User: An arginine juts from a strand of ferrous iron transport protein A from Clostridia, the target of this minibinder.

Target sequence: MTDTILPLSQLPNGAAGTIKYLTAQGQVRRHLLDLGLVAGSRIESIRRSPAGDPTAFNIRGAIIALRNEDADQIFITIDKTMEGKNECHR

Starting binder: SRYRGAEIEVSVGDLTPAQRRTAREALRILRRVLRGVDVRADVEIDSKGIFIFLESPEGKPAAVKLDINRPVDADEFVRRLNRQLDVLYDN

A model of the two together, with the target as the first chain:
């Protein structure tokens, strides 16, 4: 396990991490929290859209889509015992 | 936003015959649900799954994933699609 914290937007496809905090404020923050993006929650990057943005994630068993601009406001640690997989084929 | 009706783009990788039948059914349902809906859909289908990315004219995103190795549960899939469309248009 590492203490390295990075934006969710940098989580490789197939990799998982744990949410540490959000820098989002106001309405955006409330929206992200309502999606289950709270400290301590596990999140998995599933697949980037063929258009390049957004990315689909799995949080608490639900599939959500986040654009990079929103994912940049969510900070995680990556579990190094879980290997990130290669990007989606296209 | 300037969408008028659904724009659906699909890319399909290599599939087994059974996976191809599942993909066809999913796409038939998707096209029916999105008929007349002002949305962009980017669909990627491969041996790992059916990945559907939806975007409202304002750019609000949503996603749905189906298991390519199970027959499509049409009622459930329609419900999931409608739920995501409701979120996109938050009326």
């Amino acid at each position: 396990m590492t203490d390295t914290i990075l934006p969710l937007s940098q989580l490789p496809n197939g990799a998982a991490g744990t949410i540490k905090y959000l820098t989002a404020q106001g309405q955006v923050r409330r929206h992200l929290l309502d999606l289950g993006l709270v400290a301590g929650s596990r999140i998995e990057s599933i697949r980037r859209s063929p258009a390049g943005d957004p990315t689909a994630f799995n949080i608490r068993g639900a599939i959500i889509a986040l654009r990079n601009e929103d994912a940049d406001q969510i900070f995680i640690t990556i579990d190094k015992t879980m290997e990130g997989k290669n990007e989606c084929h296209r | 936003s300037r969408y008028r009706g659904a724009e659906i783009e699909v890319s399909v990788g290599d599939l087994t015959p059974a996976q191809r039948r599942t993909a066809r059914e999913a796409l038939r349902i998707l096209r029916r649900v999105l008929r007349g809906v002002d949305v962009r859909a980017d669909v990627e289908i491969d041996s790992k799954g059916i990945f559907i990315f939806l975007e409202s004219p304002e750019g609000k995103p949503a996603a749905v994933k189906l298991d390519i190795n199970r027959p499509v549960d049409a009622d459930e899939f329609v419900r999931r699609l409608n739920r995501q469309l409701d979120v996109l248009y938050d009326n």

How do they meet?

Expert: That arginine, target R47, forms salt bridges with binder E44 and D46. Beside it, binder F51 lies against target I46 and R47, and binder F53 against target R47 through P50 and A56. All structures and binding outcomes here are computed, not measured.

User: Explain what the binder substitutions D42->Y/K65->W do to binding.

Expert: They are predicted to impair it severely. Binder position 42 shifts from target P50 to A51, and the tryptophan loses the lysine's packing against target I46 and I63. The start remains the working design.

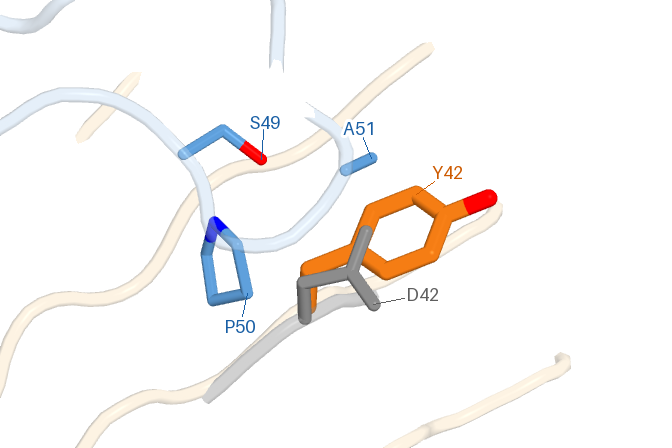
D42->Y near target S49, P50 and A51, with the old side chain gray, the new orange and target residues blue. In every panel, a dashed line is a polar contact in that particular model; the discussion ignores those that don't recur across predictions.

User: How should F53->Y/E55->Q rank against the working design?

Expert: Far below it, with no reliable binding mode predicted. Tyrosine adds a hydroxyl to a closely packed ring, while glutamine removes the charge that pairs with target R67. Either could be responsible.

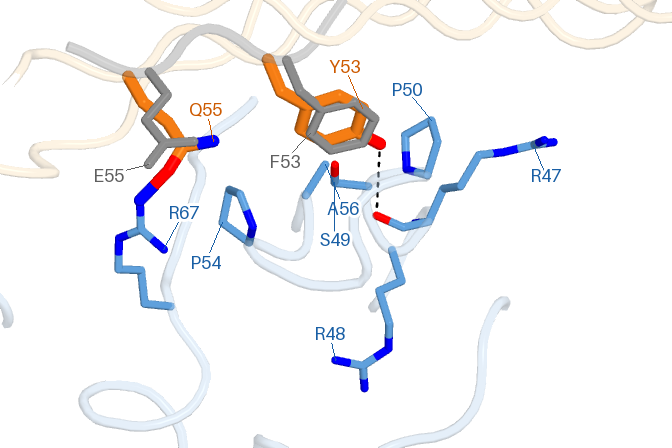
F53->Y/E55->Q among target R47 through P50, A56 and R67.

User: Does S11->R/G59->P reduce binding?

Expert: Yes, sharply in the prediction, and the placement becomes uncertain. Binder S11 has no stable contact, but the G59 backbone hydrogen-bonds to target R67, an arrangement proline's rigid ring may distort.

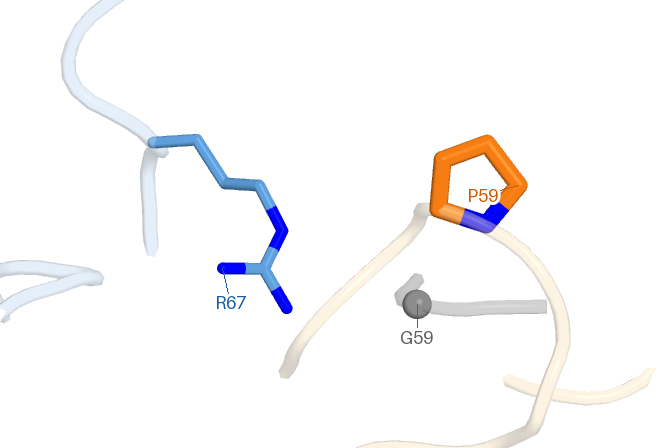
G59->P beside target R67, with the variant overlaid on the earlier pose.

User: Hypothetically, would E44->L/K48->R/K65->V make binding worse or better?

Expert: Better, by prediction, so this becomes the working design. Binder L44 gives up a salt bridge but still packs against target R47 and P50, whose hydrocarbon portions plausibly suit leucine. Binder V65 keeps target I63 but not I46. Binder R48 sits near the like-charged target R47, which binder F53 no longer packs against. These contacts don't clearly explain the gain, and no single substitution can claim it.

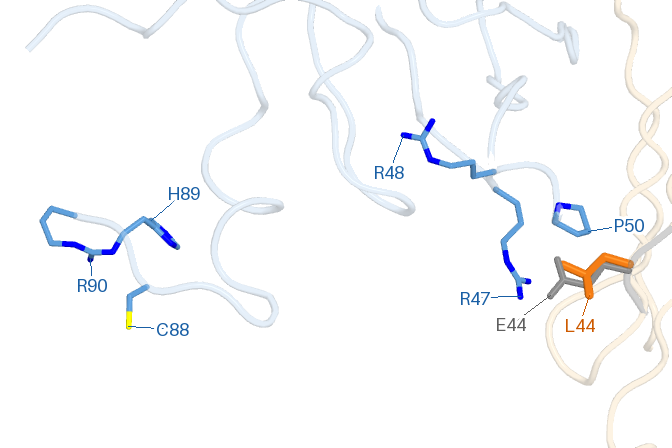
E44->L beside target R47, R48 and P50.

User: Report the expected outcome of P61->W/A63->I.

Expert: Likely much impaired, with no dependable pose. Binder P61 rests on target P54 and A65, while binder A63 grazes target A56 and I63 through A65. Larger side chains may not fit there.

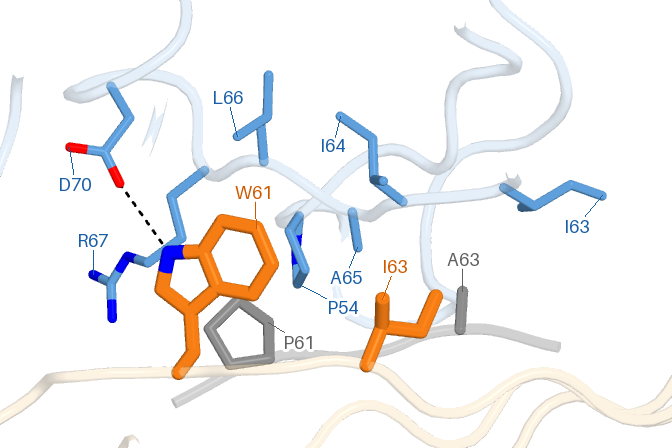
P61->W/A63->I near target P54, I63, A65 and R67.

User: What does R48->D/A63->E do to binding?

Expert: It greatly weakens predicted binding and leaves the pose unresolved. Aspartate should complement target R47, so suspicion falls on glutamate, which brings charge to the nonpolar patch around target I63.

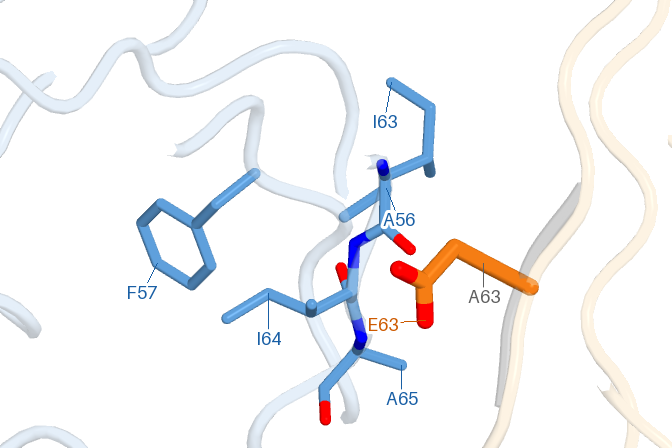
A63->E overlaid on the earlier pose, near target A56, I63 and A65.

User: Where does D46->H/A63->I rank?

Expert: Far below the working design, with no convincing modelled complex. Histidine removes an acidic partner of target R47, and isoleucine may crowd the target strand opposite.

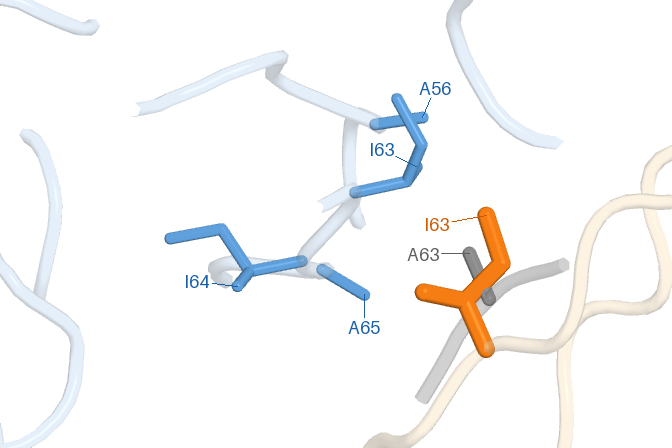
A63->I facing target A56, I63, I64 and A65.

User: Does F51->E/F53->Q reduce binding?

Expert: Yes, a large loss is predicted, and the binder has no clear placement. Both rings cover the stretch from target I46 to P50, and polar replacements probably cannot supply that hydrophobic packing.

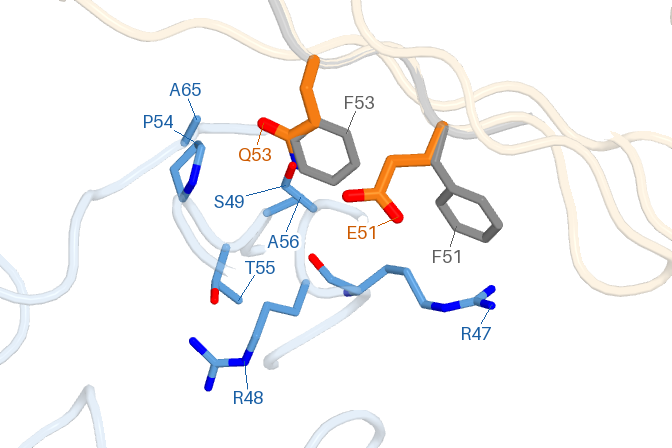
F51->E/F53->Q overlaid on the earlier pose, near target R47, S49 and A56.

User: Would F51->D/F53->Q/G59->R make it worse or better?

Expert: Much worse, with no trustworthy pose predicted. Both rings disappear again, which may suffice, so any effect on the binder's backbone hydrogen bond to target R67 is hidden.

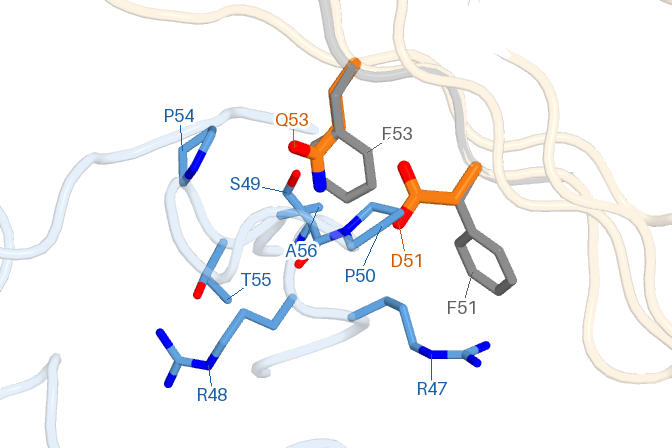
F51->D/F53->Q overlaid on the earlier pose, near target R47 through P50.

User: What is the expected outcome of P61->N/Q84->M?

Expert: Likely far weaker binding, with an uncertain arrangement. Binder Q84 only brushes target I63, so losing proline's compact fit against target P54 and A65 seems the likelier cause.

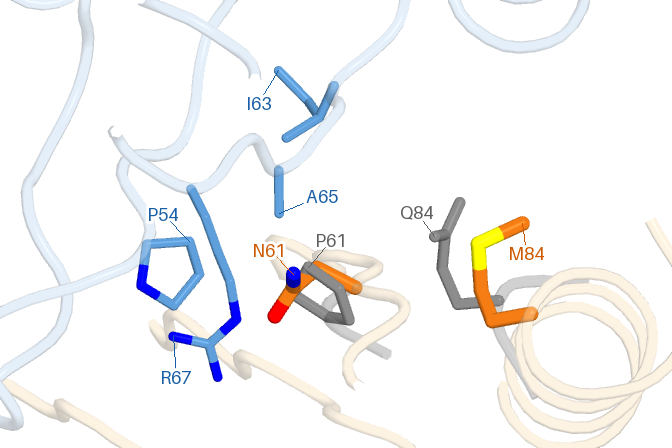
P61->N/Q84->M with target P54, I63, A65 and R67.

User: Explain the effect of R48->D/P61->A/V65->E.

Expert: It impairs modelled binding, although binder D48 gains a salt bridge to target R47 and binder F53 regains contact with that arginine. Binder A61 keeps target P54 but loses A65, and binder E65 merely skims target I46 and I63. The lost nonpolar packing may outweigh the new charge pair.

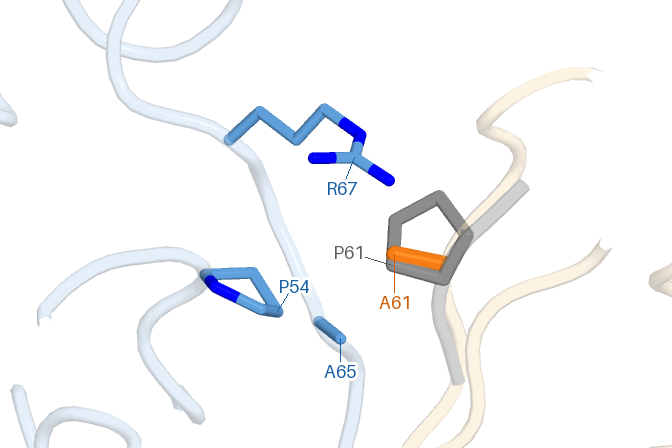
P61->A beside target P54, A65 and R67.

User: How should D67->N/V87->Y rank?

Expert: Above the working design in predicted binding, so both substitutions carry forward. Where valine has no lasting contact, binder Y87 reaches from the second helix to pack against target H31 and L35 and hydrogen-bond to that histidine. Tyrosine suits such a spot, offering both a broad ring and a hydroxyl. Binder position 67 has no stable contact either way, which points to tyrosine without isolating it.

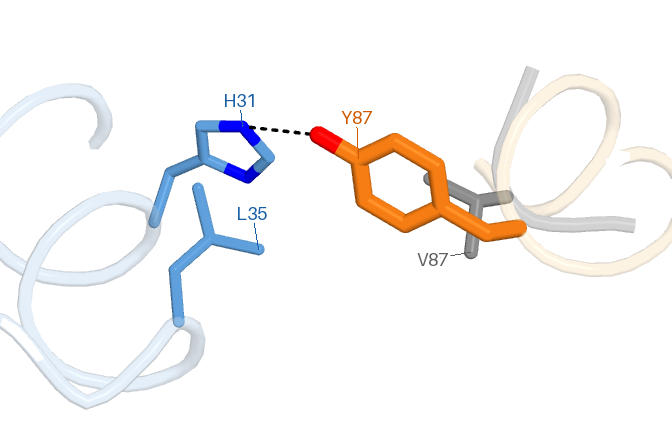
V87->Y beside target H31 and L35.

User: Does F51->H/F53->H/A62->S reduce binding?

Expert: Yes, predicted binding falls steeply and the pose is unsettled. In the working design, binder F53 also reaches target P54 and T55, while binder A62 only grazes target A65. Histidine is aromatic, but perhaps too small and polar to replace these phenylalanines.

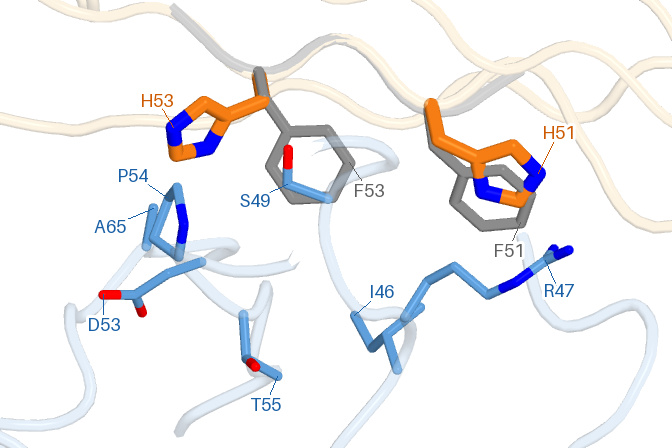
F51->H/F53->H overlaid on the earlier pose, near target I46, R47, P54 and T55.

User: Would S11->Y/F53->L/A63->I be worse or better?

Expert: Far worse, with no reliable complex predicted. Leucine stays hydrophobic but lacks the flat face that lies against target R48 through P50. The other substitutions add bulk at light contacts with target P50 and I63, so the cause is ambiguous.

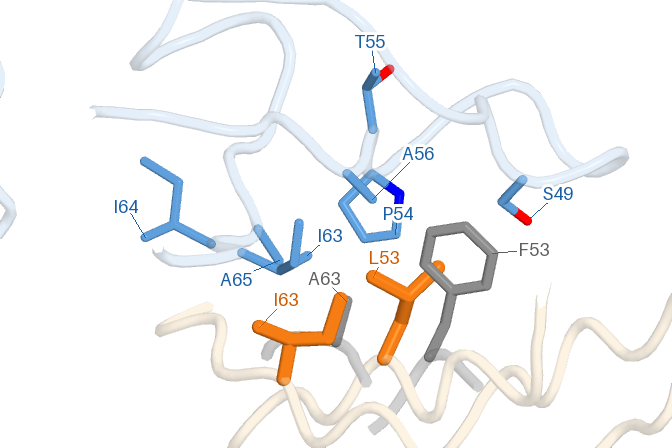
F53->L/A63->I near target S49, P54, A56 and I63.

User: Report the expectation for D46->Q/P61->Y/A63->L.

Expert: Likely heavily impaired, without a credible placement. Glutamine cannot keep the salt bridge to target R47, and the two larger side chains may push the binder's strand away from target A65.

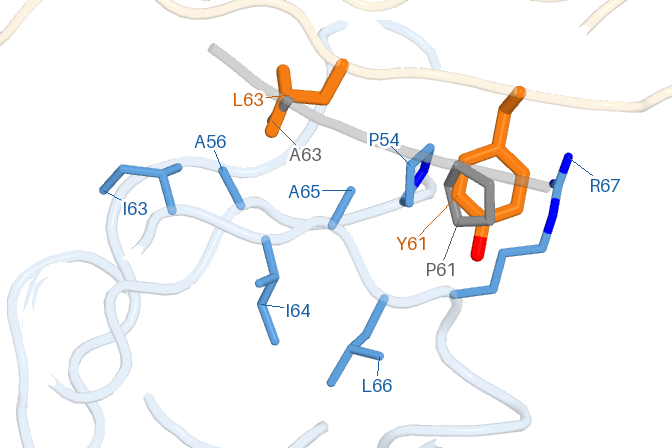
P61->Y/A63->L near target P54, A56, I63 and A65.

User: What does D42->Y/R48->F/N67->Q do?

Expert: It strongly impairs computed binding. Binder Y42 turns a light touch on target P50 into packing, binder F48 removes a like charge but hardly meets target R47, and binder Q67 stays uninvolved. Binder F53 and P61 gain packing with target R47 and R67 respectively, yet binder E55 loses its salt bridge to target R67. That loss may contribute, though the contacts don't explain so large a drop.

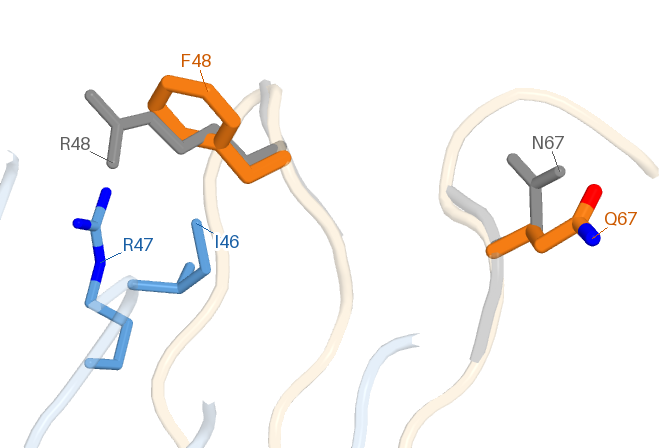
R48->F/N67->Q with target I46 and R47, the old binder overlaid on the new pose.

User: How does R48->K/V65->K/Y87->V rank?

Expert: Far below the working design in the predictions. Binder K48 still sits by the like-charged target R47, and binder K65 meets target I63 more fully than valine does. Binder V87, however, loses the hold on target H31 and L35, again suggesting that tyrosine matters.

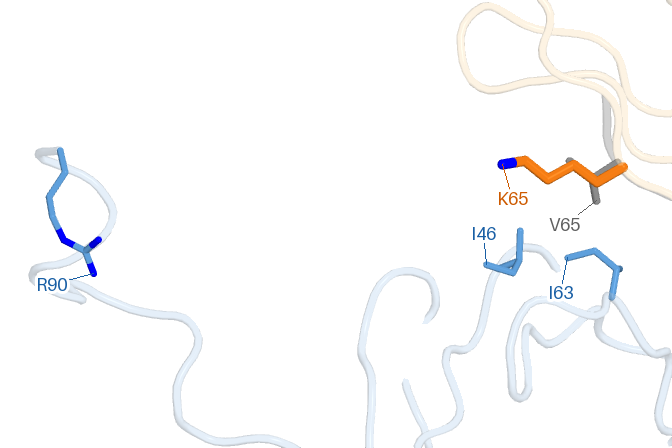
V65->K near target I46 and I63.

User: Does F53->H/R70->E reduce binding?

Expert: Yes, a large reduction is expected, with no well-defined pose. Binder R70 has no persistent target contact, so disrupted phenylalanine packing between target P50 and A56 is the more plausible reason.

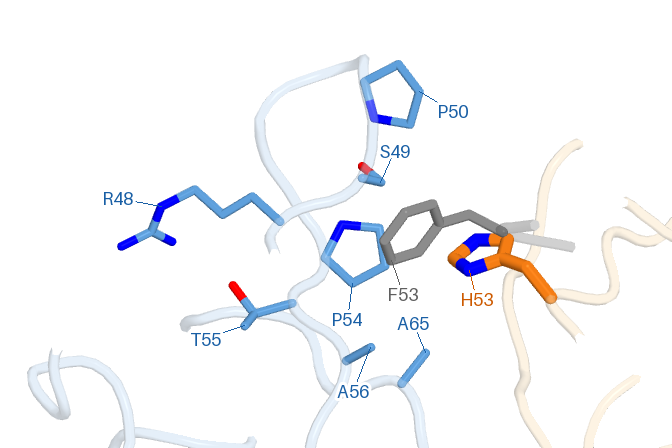
F53->H among target R48 through P50 and P54 through A56.

User: Which design is best overall?

Expert: The one carrying E44->L/K48->R/K65->V/D67->N/V87->Y. It is predicted to bind far better than the start, with a confidently modelled interface.

Final sequence: SRYRGAEIEVSVGDLTPAQRRTAREALRILRRVLRGVDVRADVLIDSRGIFIFLESPEGKPAAVVLNINRPVDADEFVRRLNRQLDYLYDN

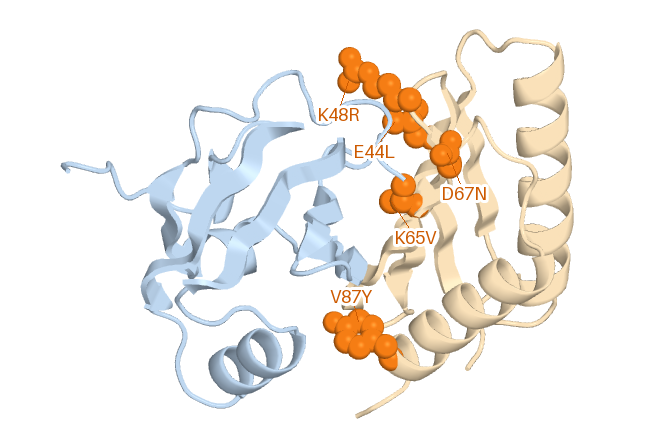
The final complex, with the target pale blue, the binder pale orange and side chains that differ from the start as orange spheres.

User: What does this target want from a binder?

Expert: The predictions favor a hydrophobic center, with binder F51 over target I46 and R47, and binder F53 across target R48 through P50 and P54 through A56. Alongside, they favor compact residues on the binder's fourth strand: G59 for its backbone hydrogen bond, P61 for packing and a small A63.

At the edges, the favored design meets target R47 with binder L44 and acidic D46, target R67 with acidic binder E55, and target H31 and L35 with binder Y87.

The predictions argue against replacing the central phenylalanines, adding bulk at binder positions 61 and 63, or placing acids opposite target I63. Every variant combines substitutions, so these preferences for individual positions remain inferences.